Q: The target is a bAvd-like domain-containing protein from Gammaproteobacteria, or possibly one domain of it: MSRQYRDAIISSEQMQIIKKFDTVVNYIYPIMQNAPRVHAVLRDKIINALFEQVDLFIKAGKSGQKSKLYLCDAGLANLRYLIRFATKSAQKIFTPRQHAVALTRISECGSMLNSWINKSK

The starting binder is an antibody Fv: VH: EVQLLESGGGLVQPGGSLRLSCAASGFTRGIIGLAWVRQAPGKGLEWVSRIFIDPGGTHYADSVKGRFTISRDNSKNTLYLQMNSLRAEDTAVYYCAGSAFSFFGGREYLVFGGFVHWGQGTLVTVSS VL: DIQMTQSPSSLSASVGDRVTITCRASQSVSSYLAWYQQKPGKAPKLLIYKAKNLLTGVPSRFSGSGSGTEFSLTISGLQPDDFATYYCQQTFFDPLTFGQGTKVEIK

Predicted structure:
Amino acid sequence: MSRQYRDAIISSEQMQIIKKFDTVVNYIYPIMQNAPRVHAVLRDKIINALFEQVDLFIKAGKSGQKSKLYLCDAGLANLRYLIRFATKSAQKIFTPRQHAVALTRISECGSMLNSWINKSK
Amino acid sequence: EVQLLESGGGLVQPGGSLRLSCAASGFTRGIIGLAWVRQAPGKGLEWVSRIFIDPGGTHYADSVKGRFTISRDNSKNTLYLQMNSLRAEDTAVYYCAGSAFSFFGGREYLVFGGFVHWGQGTLVTVSS
Amino acid sequence: DIQMTQSPSSLSASVGDRVTITCRASQSVSSYLAWYQQKPGKAPKLLIYKAKNLLTGVPSRFSGSGSGTEFSLTISGLQPDDFATYYCQQTFFDPLTFGQGTKVEIK
Repeated sequence: MSRQYRDAIISSEQMQIIKKFDTVVNYIYPIMQNAPRVHAVLRDKIINALFEQVDLFIKAGKSGQKSKLYLCDAGLANLRYLIRFATKSAQKIFTPRQHAVALTRISECGSMLNSWINKSK
Repeated sequence: EVQLLESGGGLVQPGGSLRLSCAASGFTRGIIGLAWVRQAPGKGLEWVSRIFIDPGGTHYADSVKGRFTISRDNSKNTLYLQMNSLRAEDTAVYYCAGSAFSFFGGREYLVFGGFVHWGQGTLVTVSS
Repeated sequence: DIQMTQSPSSLSASVGDRVTITCRASQSVSSYLAWYQQKPGKAPKLLIYKAKNLLTGVPSRFSGSGSGTEFSLTISGLQPDDFATYYCQQTFFDPLTFGQGTKVEIK
């Protein structure tokens, strides 16, 4: 991890969620690289949503504001929507098994985020 | 630090076979895909094949499809390229290359599909 | 397959010069373009990923720009270490095609 990213981590909750979310990114990115070329726009949006989610986690940890944690939750919901859309029969970017694995990993992040929300003021 | 070391190059006759190996060492957890890239003498770079680690998958350039097989052995951190039905135009230095994708997996950088890790290459010569 | 065309094929320049290399894709690759430097007898070295992001340790005199089908690599204040061959590569879809290369030579 570069010094820039190490300096951005300021809480144990932030560190644990980002570490878990790395497993989400590493699973989904190869699937996006295997996607048919006709889905280039959807693929780009999913990849950007993955990286924007990390930024949201960083901002929530630095601010300490509960409203930033709710933005993180909204980001995860958007990511779930995009993956579900990418799995639908017309798109077929994810197999049902890949979809289930991706959602499980996202759900683990969601559980950590919910715990973080419950501990904040 | 990830280090990649190719081996198995050499002289082979047209129609022959050769297996290249790439040993990966160092902190390899953030590697999401490994590839073979080749360069004919005095020529540019040509992507040959790629394998993803998880969820897996293999891709090939059309010029080698059906003749080359990419595989890996996680227990030995080794990437392989089985090359069959070799032709003179397969003569090249073959590089092992890796892409990484991690914010917090011990990597210092974010790489969107680019090859950040390269071996030194191994020469394959296909000649009668 | 997405074809990548670099220009010029070669150029001559002096230390201190500003040089620009262009790369054109046969169809949109969004921002998924990488630039590599290669010296004789050595493996390529990644300089820039996703069109304009410098890899850690790459000198700031290197910069990248562009999106879609047209991209450029600029070296501001060329140094002796920068005389090499440069390749672009689209990283959007497999096969991850390379440009044919641009050789930067001392004048």

Where does it sit?

A: On a mostly helical surface. Heavy CDR-H2 lies against target Y27, P30, I31 and R105, while CDR-H3 reaches target D22 and a hydrophobic patch around V25, Y29 and F51. The light chain meets target R37, A40, R43 and D44. All the structures and binding effects here are computed, with none measured.

Numbering runs sequentially along each chain and follows no antibody scheme. Binder residues are marked heavy or light, and unmarked ones belong to the target.

Q: What does light S30Y, in CDR-L1, do to the starting design?

A: It ranks far worse. Light S30 hydrogen-bonds to target D44, but the tyrosine variant cannot be placed reliably, so there are no new contacts to explain the drop. The starting design remains the running best.

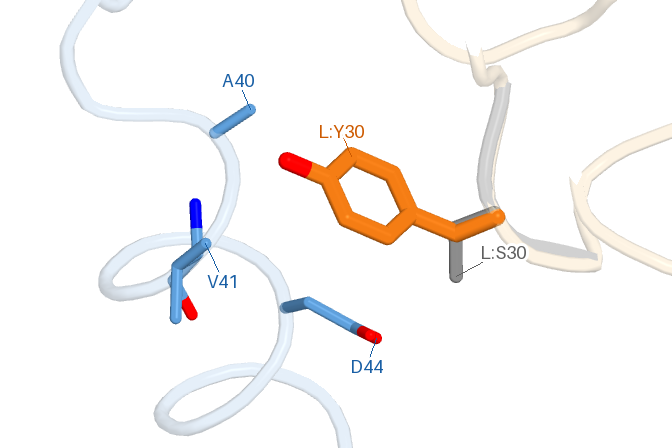
Light S30Y is laid onto the earlier pose, with the old side chain gray, the new one orange, and target A40, V41 and D44 blue. Throughout, dashed lines are the polar contacts of just the one model drawn; the text goes by what most predictions agree on, which may be fewer bonds.

Q: And heavy F101V, in CDR-H3?

A: The ranking hardly moves, and the substitution is not kept. The phenylalanine rests against target V25, Y29 and F51, whereas valine only grazes N26. The contacts don't explain why losing that packing costs so little.

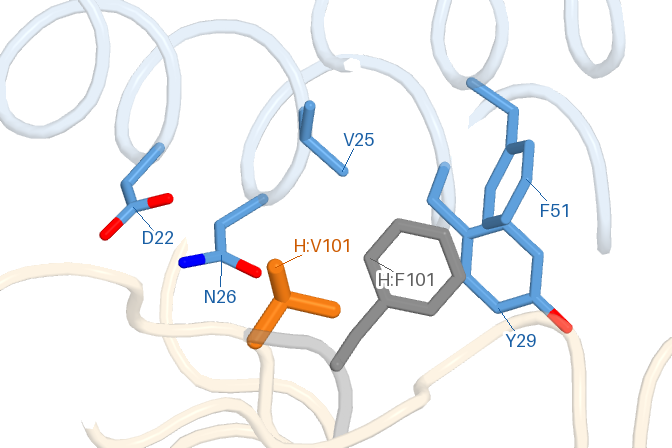
Heavy F101V is shown with target D22, V25, N26, Y29 and F51.

Q: How does heavy G57I, in CDR-H2, fare?

A: It is favored by the calculation and becomes the running best. Glycine has no lasting contact, while isoleucine lies against target P30, I31 and N34. Covering the nonpolar proline and isoleucine probably outweighs two losses elsewhere: the hydrogen bond from heavy H59 to N34, and the packing of heavy F104 against I18.

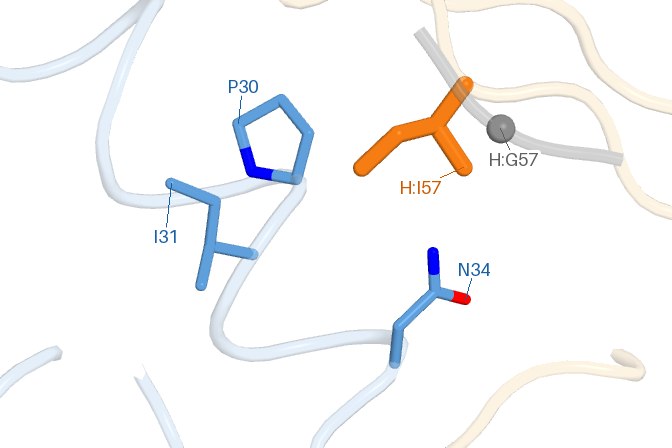
Heavy G57I appears beside target P30, I31 and N34.

Q: What about heavy D54L, in the same loop?

A: That variant comes out far behind in the prediction. The aspartate leans on target Y27 and forms a salt bridge with R105. Leucine is similar in size but cannot supply the charge, a plausible cause, though the variant has no trustworthy pose to inspect.

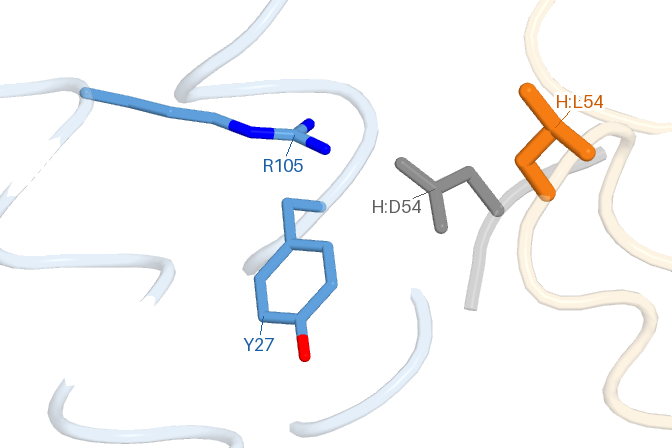
Heavy D54L is overlaid on the earlier pose near target Y27 and R105.

Q: What happens with heavy R29F, in CDR-H1?

A: It ranks about level with the running best and is not carried forward. The arginine's backbone hydrogen bond to target N26 goes, and phenylalanine merely brushes K19 and D22. Gains elsewhere may compensate: heavy H59 recovers its bond to N34, heavy F112 meets Y29, and the light F92 backbone bonds to Q33.

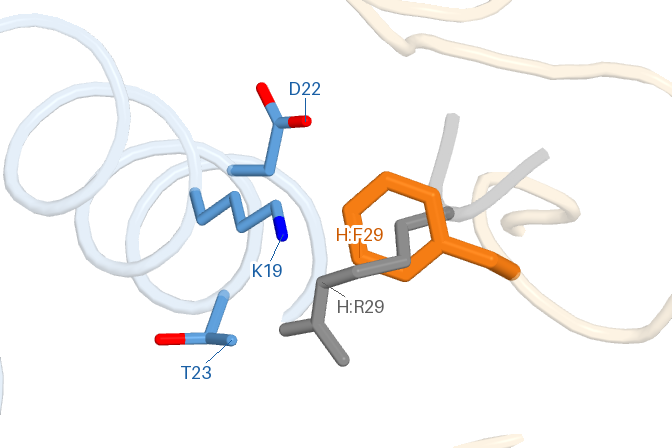
Heavy R29F is drawn with target K19, D22 and T23.

Q: And heavy P55F, back in CDR-H2?

A: The calculation strongly disfavors it. Proline nestles against target Y27, P30 and I31, and with phenylalanine no dependable pose emerges. The large ring may not fit where the compact one does.

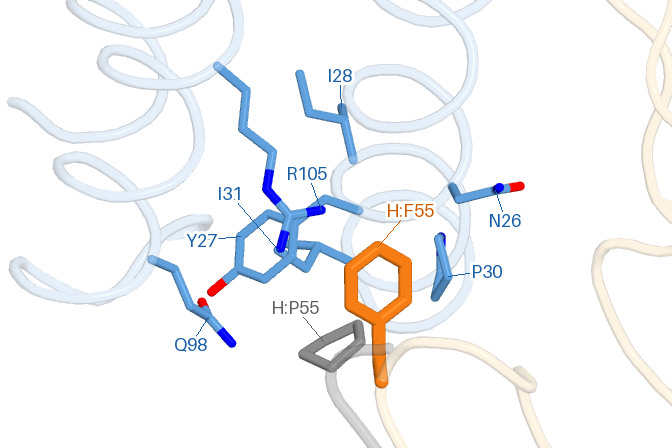
Heavy P55F is placed on the earlier pose among target residues including Y27, P30 and I31.

Q: How does heavy D54G compare?

A: It ranks far lower, and its placement is uncertain. Glycine has no side chain to rest on target Y27 or pair with R105. Since leucine also does badly, the shared loss of the carboxylate is the likelier explanation than size.

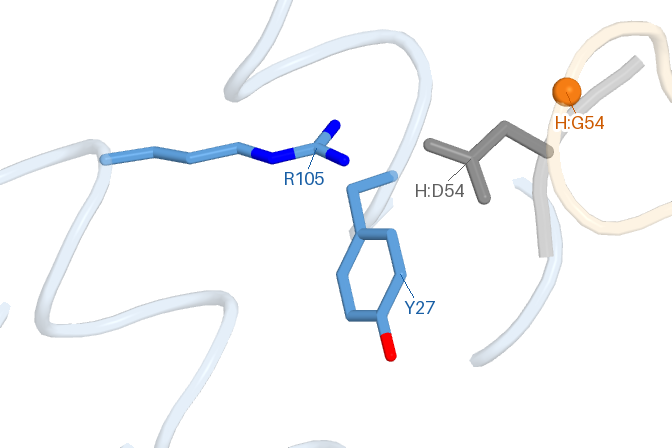
Heavy D54G is superimposed on the earlier pose beside target Y27 and R105.

Q: What about heavy F104S and heavy L110F together, both in CDR-H3?

A: The modelled interaction gets stronger, and both join the running best. Heavy F104, which by now lies against target M15, gives way to a serine that touches K19 and hydrogen-bonds to D22. A small hydroxyl plausibly suits those charged neighbors.

Heavy L110 packs against F51, but its replacement finds no steady contact in this model. Meanwhile heavy F103 picks up F51, and heavy H59 regains N34. Neither substitution is tested alone, so neither can take the credit.

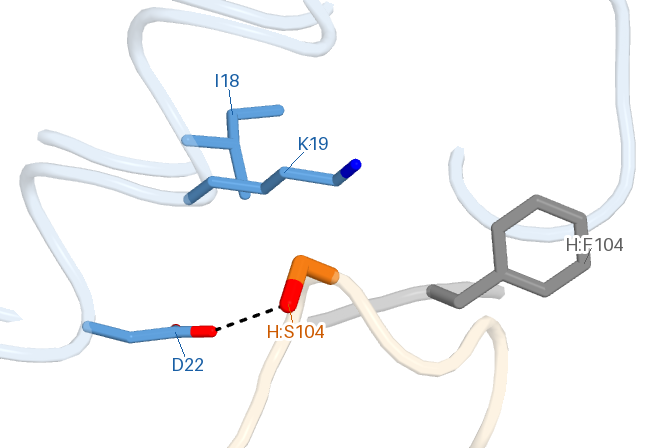
Heavy F104S is shown near target I18, K19 and D22, with the old binder laid onto the new pose.

Q: What does light S30Y do on this background?

A: This time it comes out ahead in the prediction and is kept. The serine's hydrogen bond to target D44 is exchanged for tyrosine packing against A40 and D44, while light F93 loses its contact with R43. The ring's broader surface may be what helps. The same substitution ranks far worse without the three heavy-chain changes, so background matters, although the contacts don't show why.

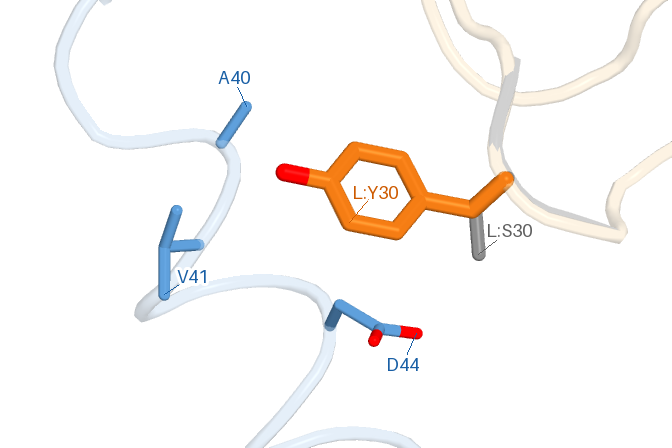
Light S30Y appears with target A40, V41 and D44.

Q: And heavy P55T?

A: The prediction is essentially unchanged, so proline stays. Threonine holds on to target Y27 and P30 but not I31. Heavy D54 shifts its packing from Y27 to N26, and heavy S104 loses a hydrogen bond to D22. Set beside the phenylalanine result, this suggests that compactness matters more than proline itself.

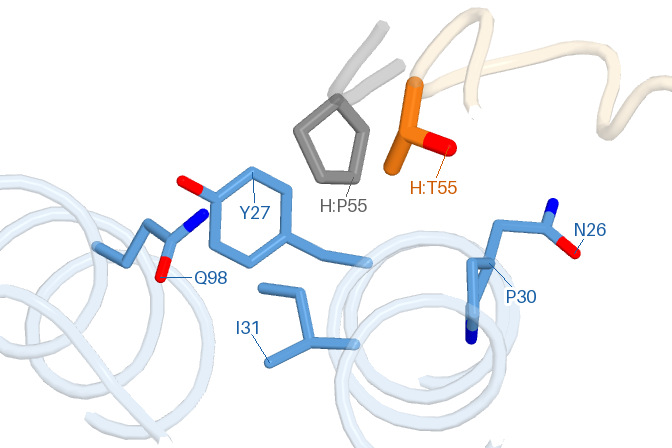
Heavy P55T is drawn among target N26, Y27, P30, I31 and Q98.

Q: How does light D94I, in CDR-L3, turn out?

A: It ranks higher and becomes the running best. Either residue hydrogen-bonds to target R37 through its backbone, so that contact needs no aspartate. The one gain lies elsewhere, in a hydrogen bond from heavy R50 to Q33. The benefit may be indirect, as the isoleucine's own contacts don't account for it.

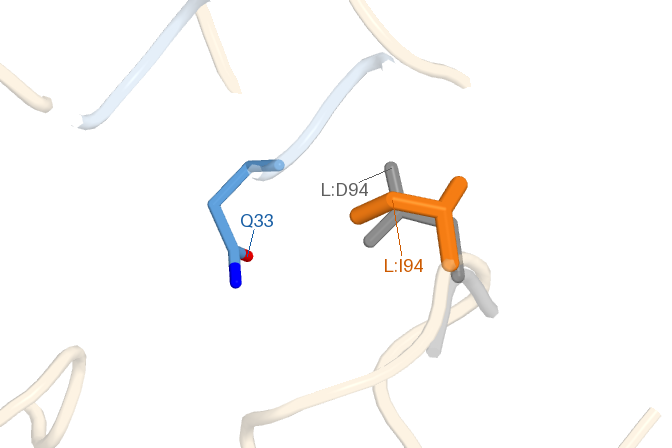
Light D94I is shown with target Q33.

Q: What comes of pairing heavy D54R with heavy F103L?

A: The modelled interaction gets weaker. Arginine replaces the salt bridge with a positive charge close to target R105, and neighboring heavy P55 and heavy I57 both lose I31. In CDR-H3, heavy F103 covers V25, F51 and V54 and bonds to D22 through its backbone, whereas leucine reaches only I18 and V54. Repulsion and reduced packing could both contribute, despite a few contacts gained elsewhere.

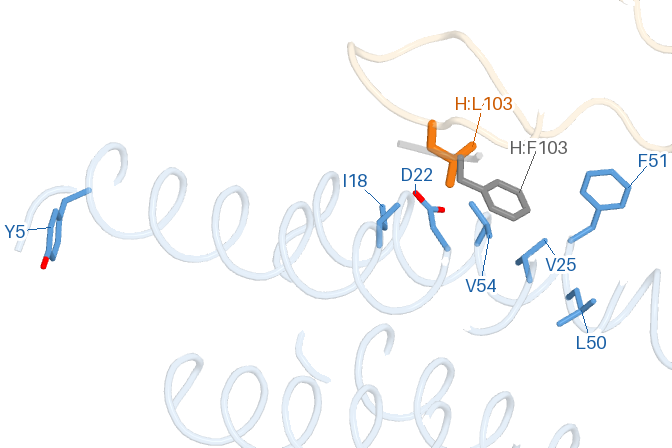
Heavy F103L appears among target residues including I18, D22, V25, F51 and V54.

Q: And heavy P55L with light Y30T?

A: This pair ranks worse than the running best. Leucine keeps target Y27 and I31 but gives up P30, and nearby heavy D54 and heavy I57 each lose some packing. On the light chain, threonine just skims D44, where tyrosine covers both A40 and D44. Contact thins in two places, so the cost cannot be assigned to one.

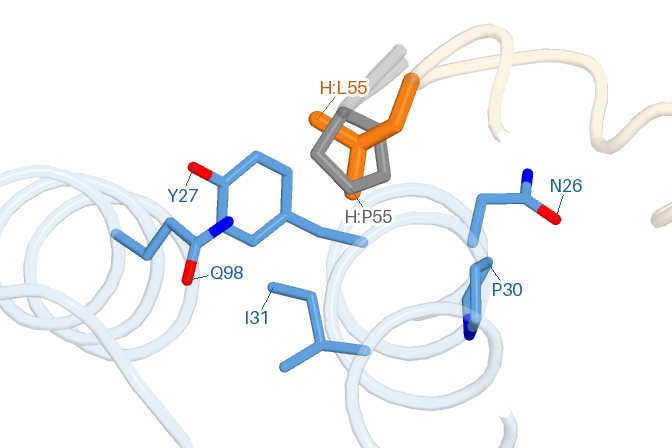
Heavy P55L is shown with target N26, Y27, P30, I31 and Q98.

Q: What about heavy G106N in CDR-H3 with light Y32D in CDR-L1?

A: The variant is heavily disfavored by the calculation, and its pose shifts. Heavy position 106 makes no steady contact with either residue. Light Y32 hydrogen-bonds to target D44 and lies against D44 and I47, while aspartate instead brings a negative charge near D44. That repulsion and the lost contacts are the likelier cause, though replacing glycine could also alter the heavy loop.

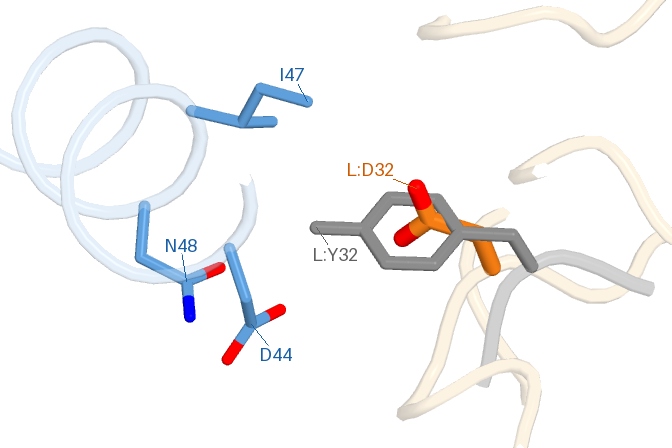
Light Y32D is drawn beside target D44, I47 and N48.

Q: How does heavy D54Y fare?

A: It comes out behind in the prediction. Tyrosine preserves the packing on target Y27, and it both touches and hydrogen-bonds to R105, but the salt bridge is gone. Among other rearrangements, heavy P55 loses Y27 and I31. A neutral hydrogen bond seems an incomplete replacement for the charge pair.

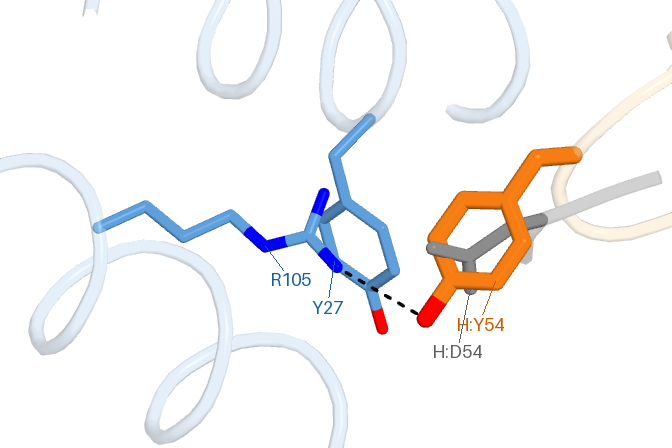
Heavy D54Y appears with target Y27 and R105.

Q: And heavy G113Y, in CDR-H3?

A: It ranks lower. In the running best, glycine only grazes target Y29, while tyrosine reaches I47 and F51. However, heavy F112 trades I47 for V25 and Y29, and heavy F101 loses Y29. The new ring may be displacing neighbors from a patch they already cover.

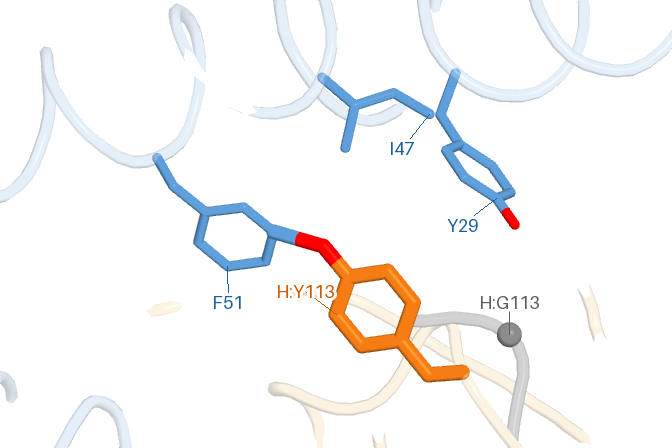
Heavy G113Y is shown beside target Y29, I47 and F51.

Q: Which design is best overall?

A: The one carrying heavy G57I, heavy F104S, heavy L110F, light S30Y and light D94I. It ranks far better than the start, and its interface is predicted with confidence. Its sequence is: VH: EVQLLESGGGLVQPGGSLRLSCAASGFTRGIIGLAWVRQAPGKGLEWVSRIFIDPGITHYADSVKGRFTISRDNSKNTLYLQMNSLRAEDTAVYYCAGSAFSFSGGREYFVFGGFVHWGQGTLVTVSS VL: DIQMTQSPSSLSASVGDRVTITCRASQSVYSYLAWYQQKPGKAPKLLIYKAKNLLTGVPSRFSGSGSGTEFSLTISGLQPDDFATYYCQQTFFIPLTFGQGTKVEIK

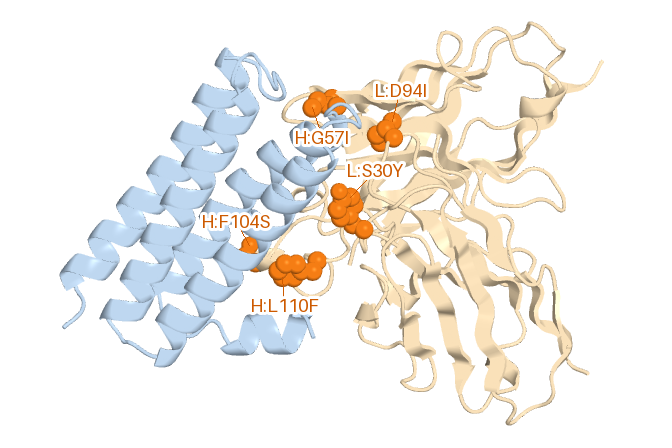
The whole final complex has the target in pale blue and the binder in pale orange, with side chains that differ from the start as orange spheres.

Q: So what does this target want from a binder?

A: In CDR-H2, the predictions favor aspartate at heavy 54 opposite target R105, a compact residue at heavy 55, and a hydrophobic isoleucine at heavy 57 over P30 and I31.

In CDR-H3, the favored design gathers heavy F103, heavy F112 and, in the final model, heavy F110 around target F51, while heavy S102 and heavy S104 hydrogen-bond to D22. The substitutions at heavy 104 and 110 are supported only as a pair, and heavy 101 tolerates valine in the starting design.

On the light chain, the predictions favor tyrosines at 30 and 32 around target D44, the former only with the heavy-chain changes in place. They also prefer isoleucine to aspartate at light 94, whose backbone holds R37.

They argue against removing the negative charge at heavy 54, putting large rings at heavy 55 or heavy 113, and, on the evidence of paired substitutions, placing like charges beside target R105 or D44.